The starting design is a nanobody against a HicA family toxin, from a type II toxin-antitoxin system in Acidobacteriota.

Target: MSKCEKLLAKAKGSTNNFRFADLCKLAECYGWDLKNQEGSHRIYKNAELDVTHGCRQTFQNENGKAKPYQVKQLLSAIEHLEVKNEK

Starting nanobody: QVQLQESGGGLVQPGGSLRLSCAASGFTSPIFNERWYRQAPGEEREFVAFILISSGTTNYADSVKGRFTISRDNGKNTLYLQMNSLKPEDTAVYFCVARDDDARTSWGQGTQVTVSS

Folding the sequences together gives this model.
């Protein structure tokens, strides 16, 4: 299992204690690129997805931790990327 | 870092076909996903196609769906873009892009595709 796949599995296992740096790395693995930083916020975009399937992701750094709902939003967007090959 | 070399570009008439290749070498980490982007003169780079190596999942820009096919020969570490039913608006420099398992991004130098009668 690759490093990027291990990160995905870790996020799927628990969103509540996921590190902010790991959330950013997971997004980068799957094609999100950092477009802007403002304070504790980072804005990522993935040109392969539209706005309804999570092309834009905003992550907030909470003392090194990611917000669980932002982890869940990224996981949902990754699922849209992968749907074509699950069957 | 991975090094990428595109080939297969050229001049083609509308309705014609081309197959682009992108050979990857020099990895320190395995490639995780790859894409094709294109850029016409005076325009920003535009997403064309994506492949996730582990699952084979593909995605395409709406403007190329049904005409272009991304594929990969994992044994040769070579990415392909089969372009059919080419139109003048497909004229651009085409870039392959790789993202490795450390999320580092590498771009090829590009190959010119010109669709003109």
């Amino acid at each position: 299992m690759s490093k990027c796949e291990k990160l995905l599995a870790k996020a799927k296992g628990s969103t509540n204690n996921f590190r902010f740096a790991d959330l950013c790395k997971l997004a980068e693995c799957y094609g999100w690129d950092l477009k802007n930083q403002e304070g504790s916020h980072r804005i990522y975009k993935n040109a392969e997805l539209d706005v309804t399937h999570g092309c834009r992701q905003t992550f907030q750094n909470e003392n090194g931790k990611a917000k669980p709902y932002q982890v869940k939003q990224l996981l949902s967007a990754i699922e849209h990327l992968e749907v074509k090959n699950e069957k | 870092q991975v090094q990428l070399q595109e080939s297969g570009g050229g001049l083609v008439q509308p309705g014609g076909s081309l197959r682009l290749s992108c050979a990857a070498s020099g990895f320190t980490s395995p490639i995780f996903n790859e894409r094709w982007y294109r850029q016409a003169p005076g325009e920003e780079r535009e997403f064309v196609a994506f492949i996730l190596i582990s699952s084979g999942t593909t995605n395409y820009a709406d403007s190329v769906k049904g005409r272009f096919t991304i594929s990969r020969d994992n044994g040769k570490n070579t990415l392909y873009l089969q372009m059919n039913s080419l139109k003048p608006e497909d004229t651009a420099v085409y870039f392959c892009v790789a993202r490795d398992d450390d999320a580092r991004t590498s771009w090829g130098q590009g190959t010119q595709v010109t669709v003109s009668s």

Numbering runs sequentially along each chain, with no antibody scheme. The nanobody's CDR1 and CDR3 cover the target's S2–E5 and K25–D33 stretches, while CDR2 lies against target Y30, E48 and L81–N85. All structures and binding effects here are calculated, and only experiments could confirm them. Each step edits the working design, the best nanobody so far.

Step 1. R99 in CDR3 forms a salt bridge with target D33, hydrogen bonds to the target backbone at E28 and W32, and touches target C29. What does R99Y do?

Result: It is predicted to destabilize the complex greatly, leaving no reliable binding mode. Tyrosine probably cannot replace arginine's charge and multiple hydrogen bond donors.

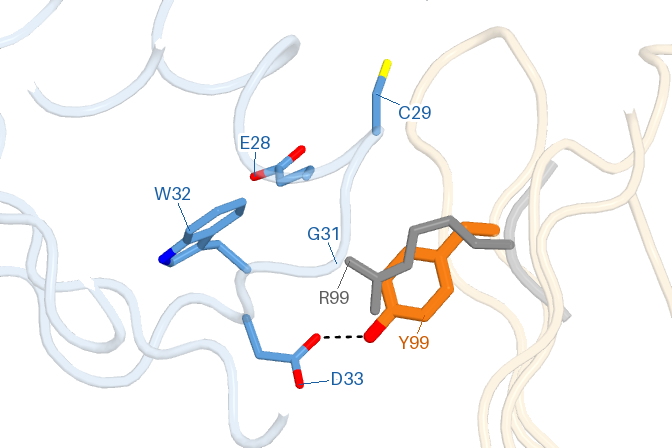
R99Y near target E28, C29, W32 and D33, with the old side chain gray, the new one orange and target residues blue. Dashes in these pictures mark polar contacts in a single prediction; the description keeps to bonds found in a majority of the models.

Step 2. L52 in CDR2 rests against target Y30 and E82. How does L52I compare?

Result: Binding is predicted to be weaker. I52 keeps target Y30 but loses E82, as does the binder's T57. Branching nearer the backbone may fit this spot less well.

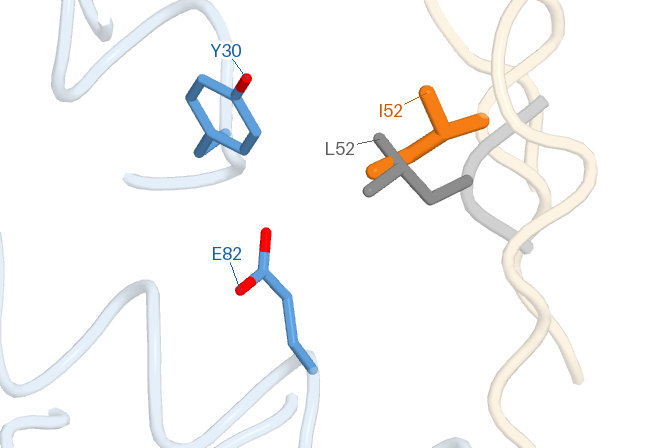
L52I beside target Y30 and E82.

Step 3. N59 in CDR2 touches and hydrogen bonds to target K84. What follows from N59L?

Result: This variant is predicted to bind more tightly and becomes the working design. L59 gives up the hydrogen bond but lies against target E48, K84 and E86. Though charged at their tips, these residues have hydrocarbon stems that likely suit leucine.

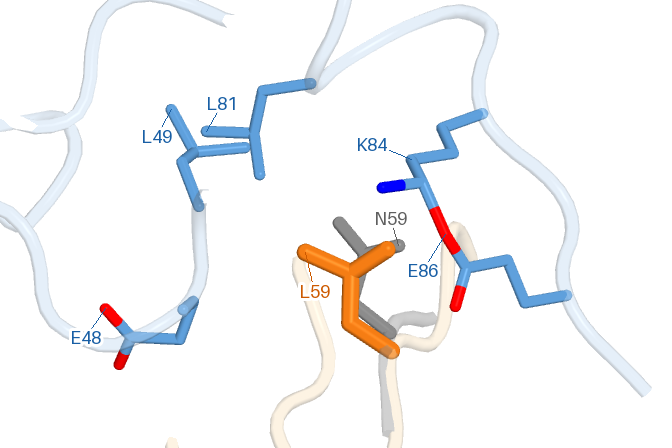
N59L among target E48, L81, K84 and E86.

Step 4. F32 in CDR1 nestles against target C4, E5, C29 and Y30. What is the effect of F32S?

Result: The edit is predicted to destabilize the complex. S32 hydrogen bonds to the backbone of target C29, which apparently does not repay the loss of the ring's broad packing.

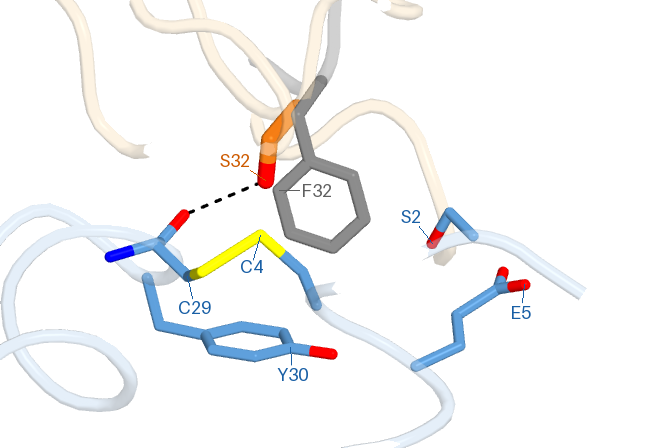
F32S near target C4, E5, C29 and Y30.

Step 5. D102 in CDR3 pairs with the charge of target K3, and its backbone hydrogen bonds to target K25. What about D102E?

Result: Predicted binding is essentially unchanged, so D102 stays. E102 keeps both interactions and also leans on target K3, suggesting that either acid can serve.

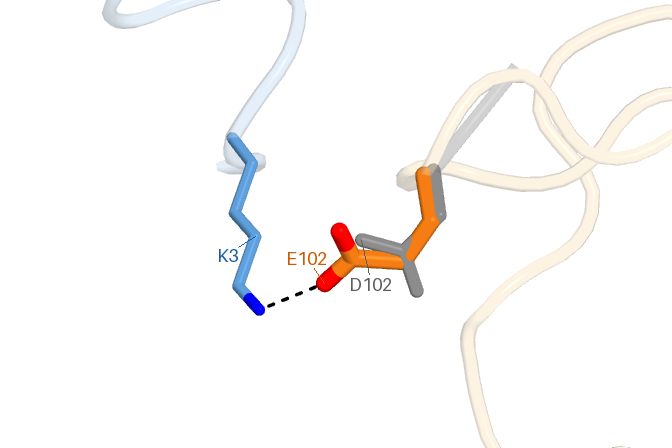
D102E beside target K3.

Step 6. S54 in CDR2 only grazes target E5. How does S54D fare?

Result: It is predicted to bind far more weakly, with no dependable placement on the target. Repulsion between the new carboxylate and target E5 is a plausible cause.

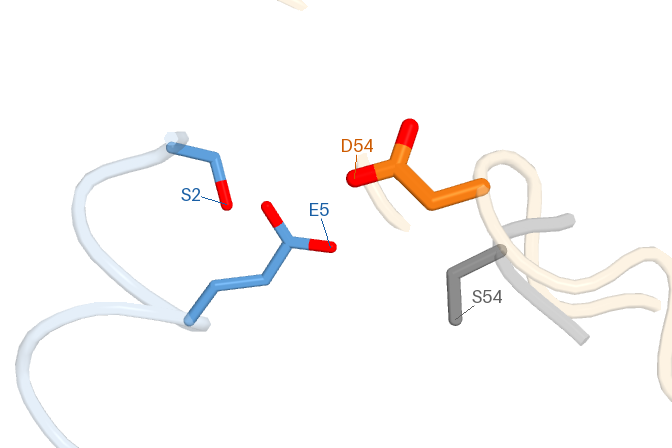
S54D near target S2 and E5.

Step 7. S29 in CDR1 has no lasting target contact, while binder L59 meets target E48, K84 and E86. What happens with S29G/L59N?

Result: Together they are predicted to destabilize the complex severely, and its arrangement becomes uncertain. Restoring asparagine presumably undoes the gain of step 3, and glycine may loosen CDR1, but their shares cannot be separated.

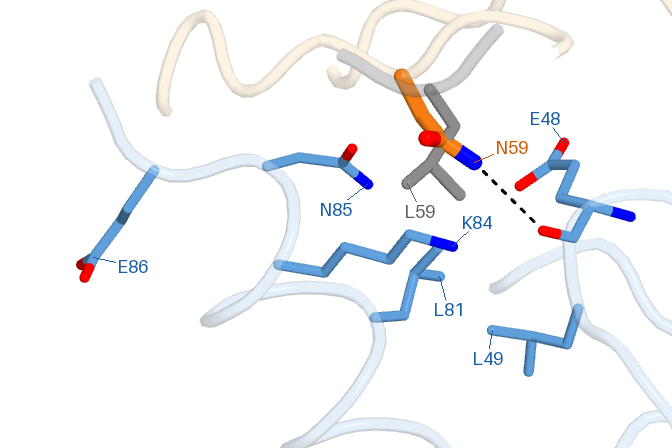
L59N near target E48, L81, K84 and E86.

Step 8. A103 in CDR3 sits against target E28 and C29. What does A103Y bring?

Result: Weaker binding is predicted. Y103 reaches target C4, L7, K25 and C29 but leaves E28, and binder K65 ends up near the like-charged target K84. The ring may shift the nanobody's seating, so wider contact need not mean a better fit.

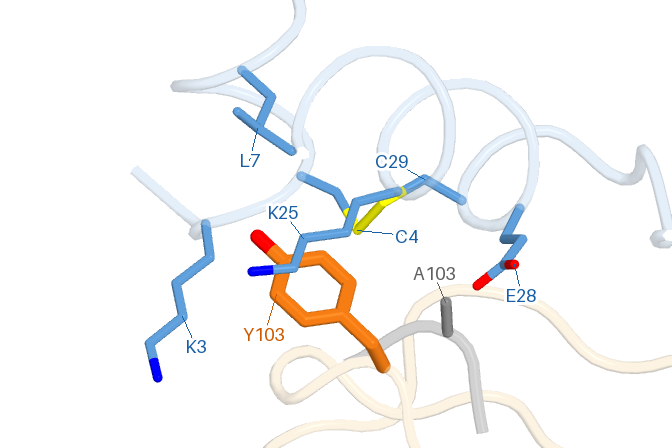
A103Y among target C4, L7, K25, E28 and C29.

Step 9. With binder L59 lying against target E48, K84 and E86, how does L59W compare?

Result: Tryptophan is predicted to destabilize the complex. It contacts target E48, L81 and N85, abandoning K84 and E86, and binder D101 loses its hydrogen bond to target S2. The ring is probably too bulky to sit as leucine does.

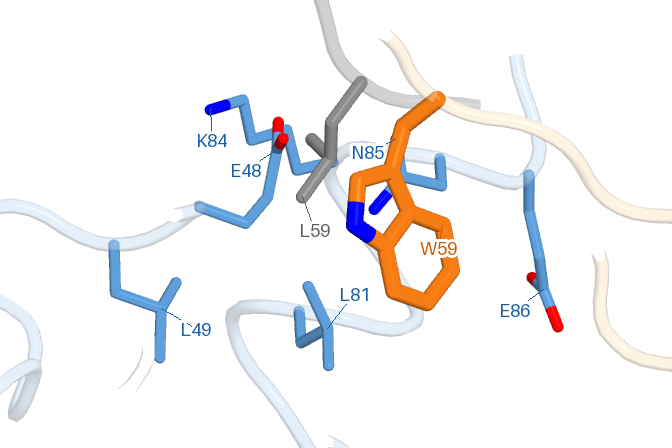
L59W among target E48, L81, K84, N85 and E86.

Step 10. D101 in CDR3 touches target S2 and K3, hydrogen bonding to S2 and the backbone of K3 and C4. Binder L59 still meets target E48, K84 and E86. What does L59K/D101F do?

Result: The pair is predicted to bind much more weakly, and no trustworthy complex emerges. Phenylalanine cannot accept aspartate's hydrogen bonds at the start of the target helix, and lysine may be repelled by target K84. Either could be responsible.

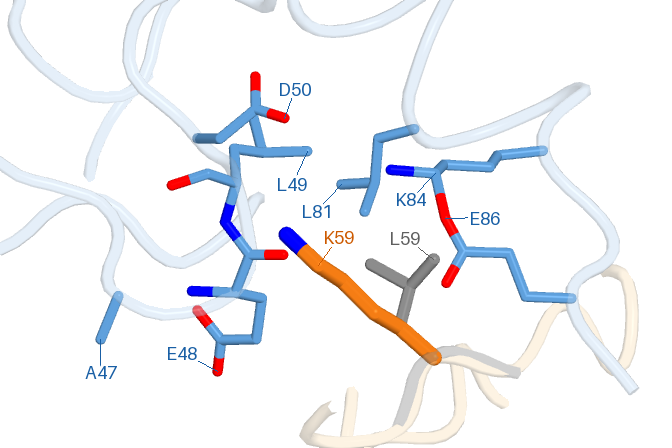
L59K, overlaid on the earlier design's pose, near target E48, K84 and E86.

Step 11. F50 in CDR2 presses against target E48. What comes of F50L?

Result: A large destabilization is predicted, with no clear docking position. That contact hardly explains so much, though the ring may also support neighboring binder side chains.

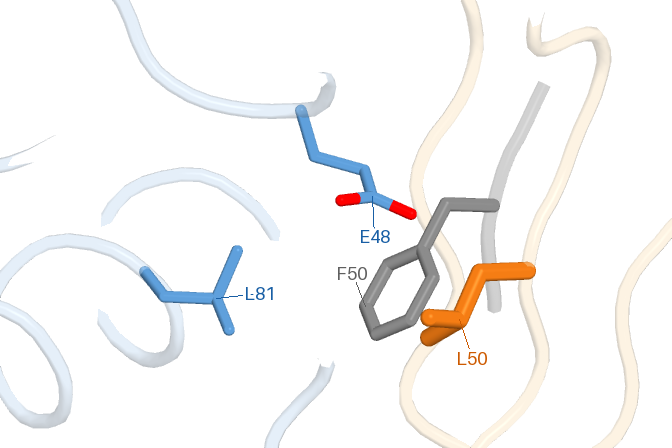
F50L near target E48 and L81.

Step 12. Binder L59 meets target E48, K84 and E86, and binder D101 holds target S2, K3 and C4. How does L59F/D101E fare?

Result: It is predicted to bind far more weakly, without a credible pose. The ring may crowd its site and the longer acid may overshoot its partners, but neither edit is tested alone.

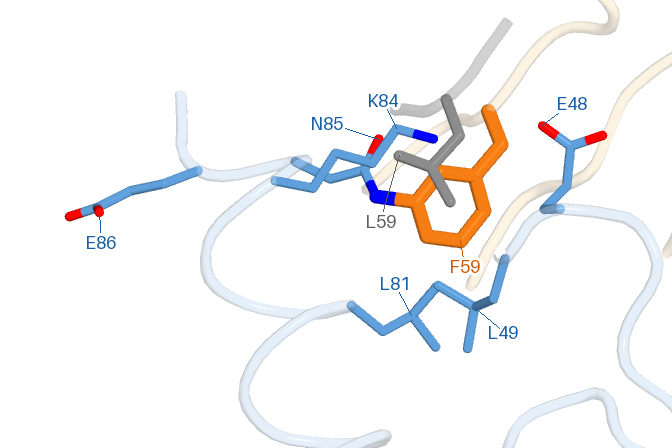
L59F near target E48, L81, K84 and E86.

Step 13. T58 in CDR2 brushes the target's K84–K87 tail, while binder D101 grips target S2, K3 and C4. What follows from T58S/D101V?

Result: These edits are predicted to destabilize the complex sharply, leaving its geometry unresolved. Valine's inability to make aspartate's hydrogen bonds is a likely cause, although T58S may contribute.

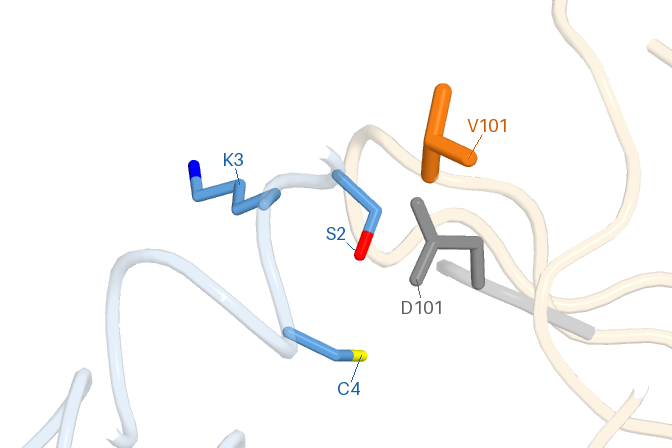
D101V beside target S2, K3 and C4.

Step 14. Binder D101 bonds to target S2, K3 and C4, and binder A103 touches target E28 and C29. What about D101E/A103V?

Result: The variant is predicted to bind more weakly. E101 merely touches target S2, its hydrogen bonds gone, while V103 adds contact with target K25. The lost bonds suggest that aspartate's length matters, though valine may share the blame.

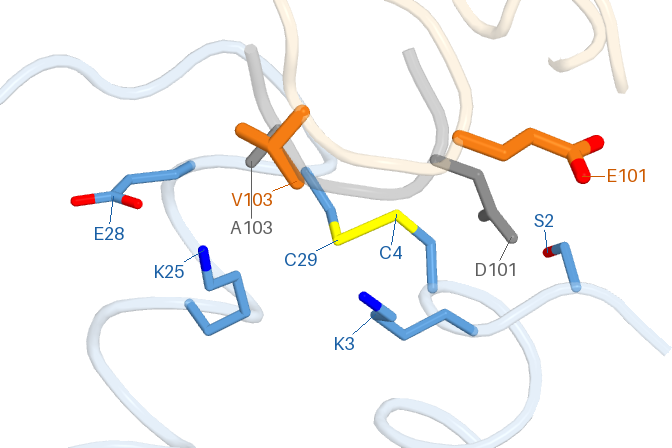
D101E/A103V near target S2, K3, C4, K25, E28 and C29.

Step 15. R35 in CDR1 lies against target E48 and forms a salt bridge with it. What does R35K do?

Result: Lysine is predicted to stabilize the complex and joins the working design. K35 switches its salt bridge to target D33, and touches target G31 while hydrogen bonding to its backbone. The compact charged tip probably fits better against this strand.

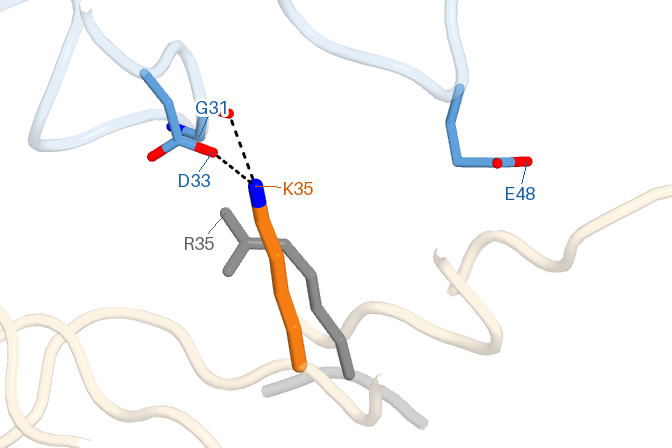
R35K among target G31, D33 and E48.

Step 16. D100 in CDR3 makes only fleeting contact with target C4. How does D100I fare?

Result: Much weaker binding is predicted, and the nanobody has no convincing placement. Target contacts do not explain this, but aspartate may help shape CDR3.

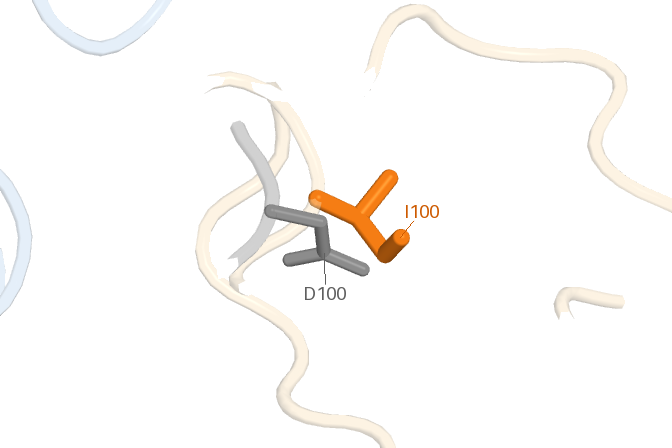
D100I, with no target residue close enough to be drawn.

Step 17. T57 in CDR2 touches target L81 and hydrogen bonds to the backbone of target E82. Binder L59 now meets target E48, L81 and K84. What happens with T57A/L59I?

Result: The pair is predicted to bind more tightly, and both edits are carried forward. A57 rests on target E82 and K84, I59 contacts target E48, K84 and E86, and binder K35 adds a salt bridge to target E48. The target's tail may settle more snugly against CDR2, but neither edit can take sole credit.

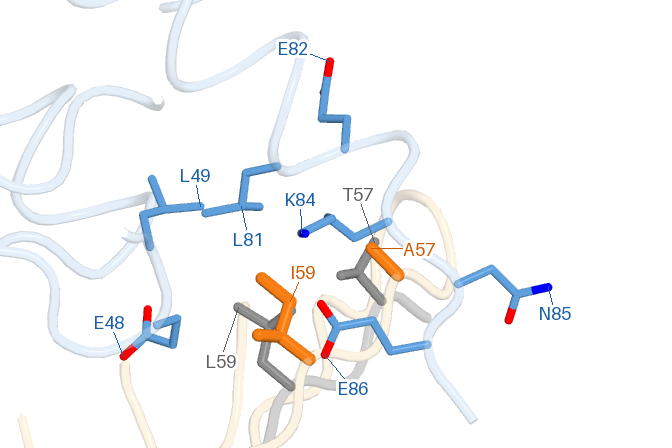
T57A/L59I near target E48, L81, E82, K84 and E86.

Step 18. Binder T58 now shares backbone hydrogen bonds with target K84 and E86, beside I59 and its contacts with target E48, K84 and E86. What does T58I/I59N do?

Result: It is predicted to destabilize the complex greatly. I58's backbone bonds to target N85 instead, N59 lacks the contact with target E86, and binder S55 lets go of target E82. The tail's pairing with CDR2 seems disrupted, through either edit or both.

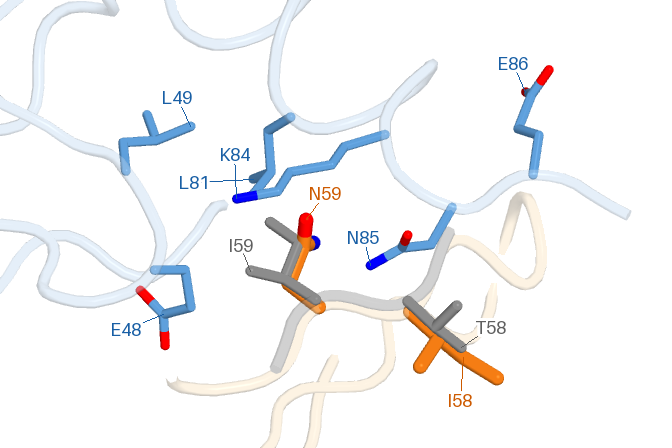
T58I/I59N near target E48, K84, N85 and E86.

The best design comes from step 17 and differs from the start by R35K/T57A/N59I. It is predicted to bind far more tightly than the start, with moderate confidence in the modelled interface.

Final nanobody: QVQLQESGGGLVQPGGSLRLSCAASGFTSPIFNEKWYRQAPGEEREFVAFILISSGATIYADSVKGRFTISRDNGKNTLYLQMNSLKPEDTAVYFCVARDDDARTSWGQGTQVTVSS

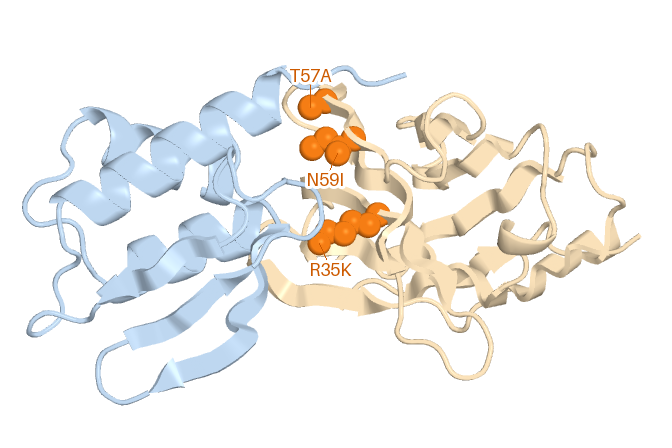
The final complex, with the target pale blue, the binder pale orange and side chains that differ from the start as orange spheres.

Against this target, the predictions favor well-placed charges and closely fitted nonpolar side chains. On the binder, K35 and R99 supply positive charge to target D33 and hydrogen bonds to the nearby backbone, with K35 also reaching target E48. Binder D101 caps the helix beginning at target K3, and either acid at binder position 102 pairs with that lysine.

For packing, the predictions favor phenylalanine at binder positions 32 and 50, leucine at 52, and a small residue at 103. Along the target's tail, they favor a medium aliphatic side chain at binder position 59, best as I59 together with A57 and the original T58. They argue against tryptophan at 59, tyrosine at 99 or 103, an acid at 54, and isoleucine in place of D100. Every variant replacing binder D101 also fares worse in the predictions, though always alongside another edit.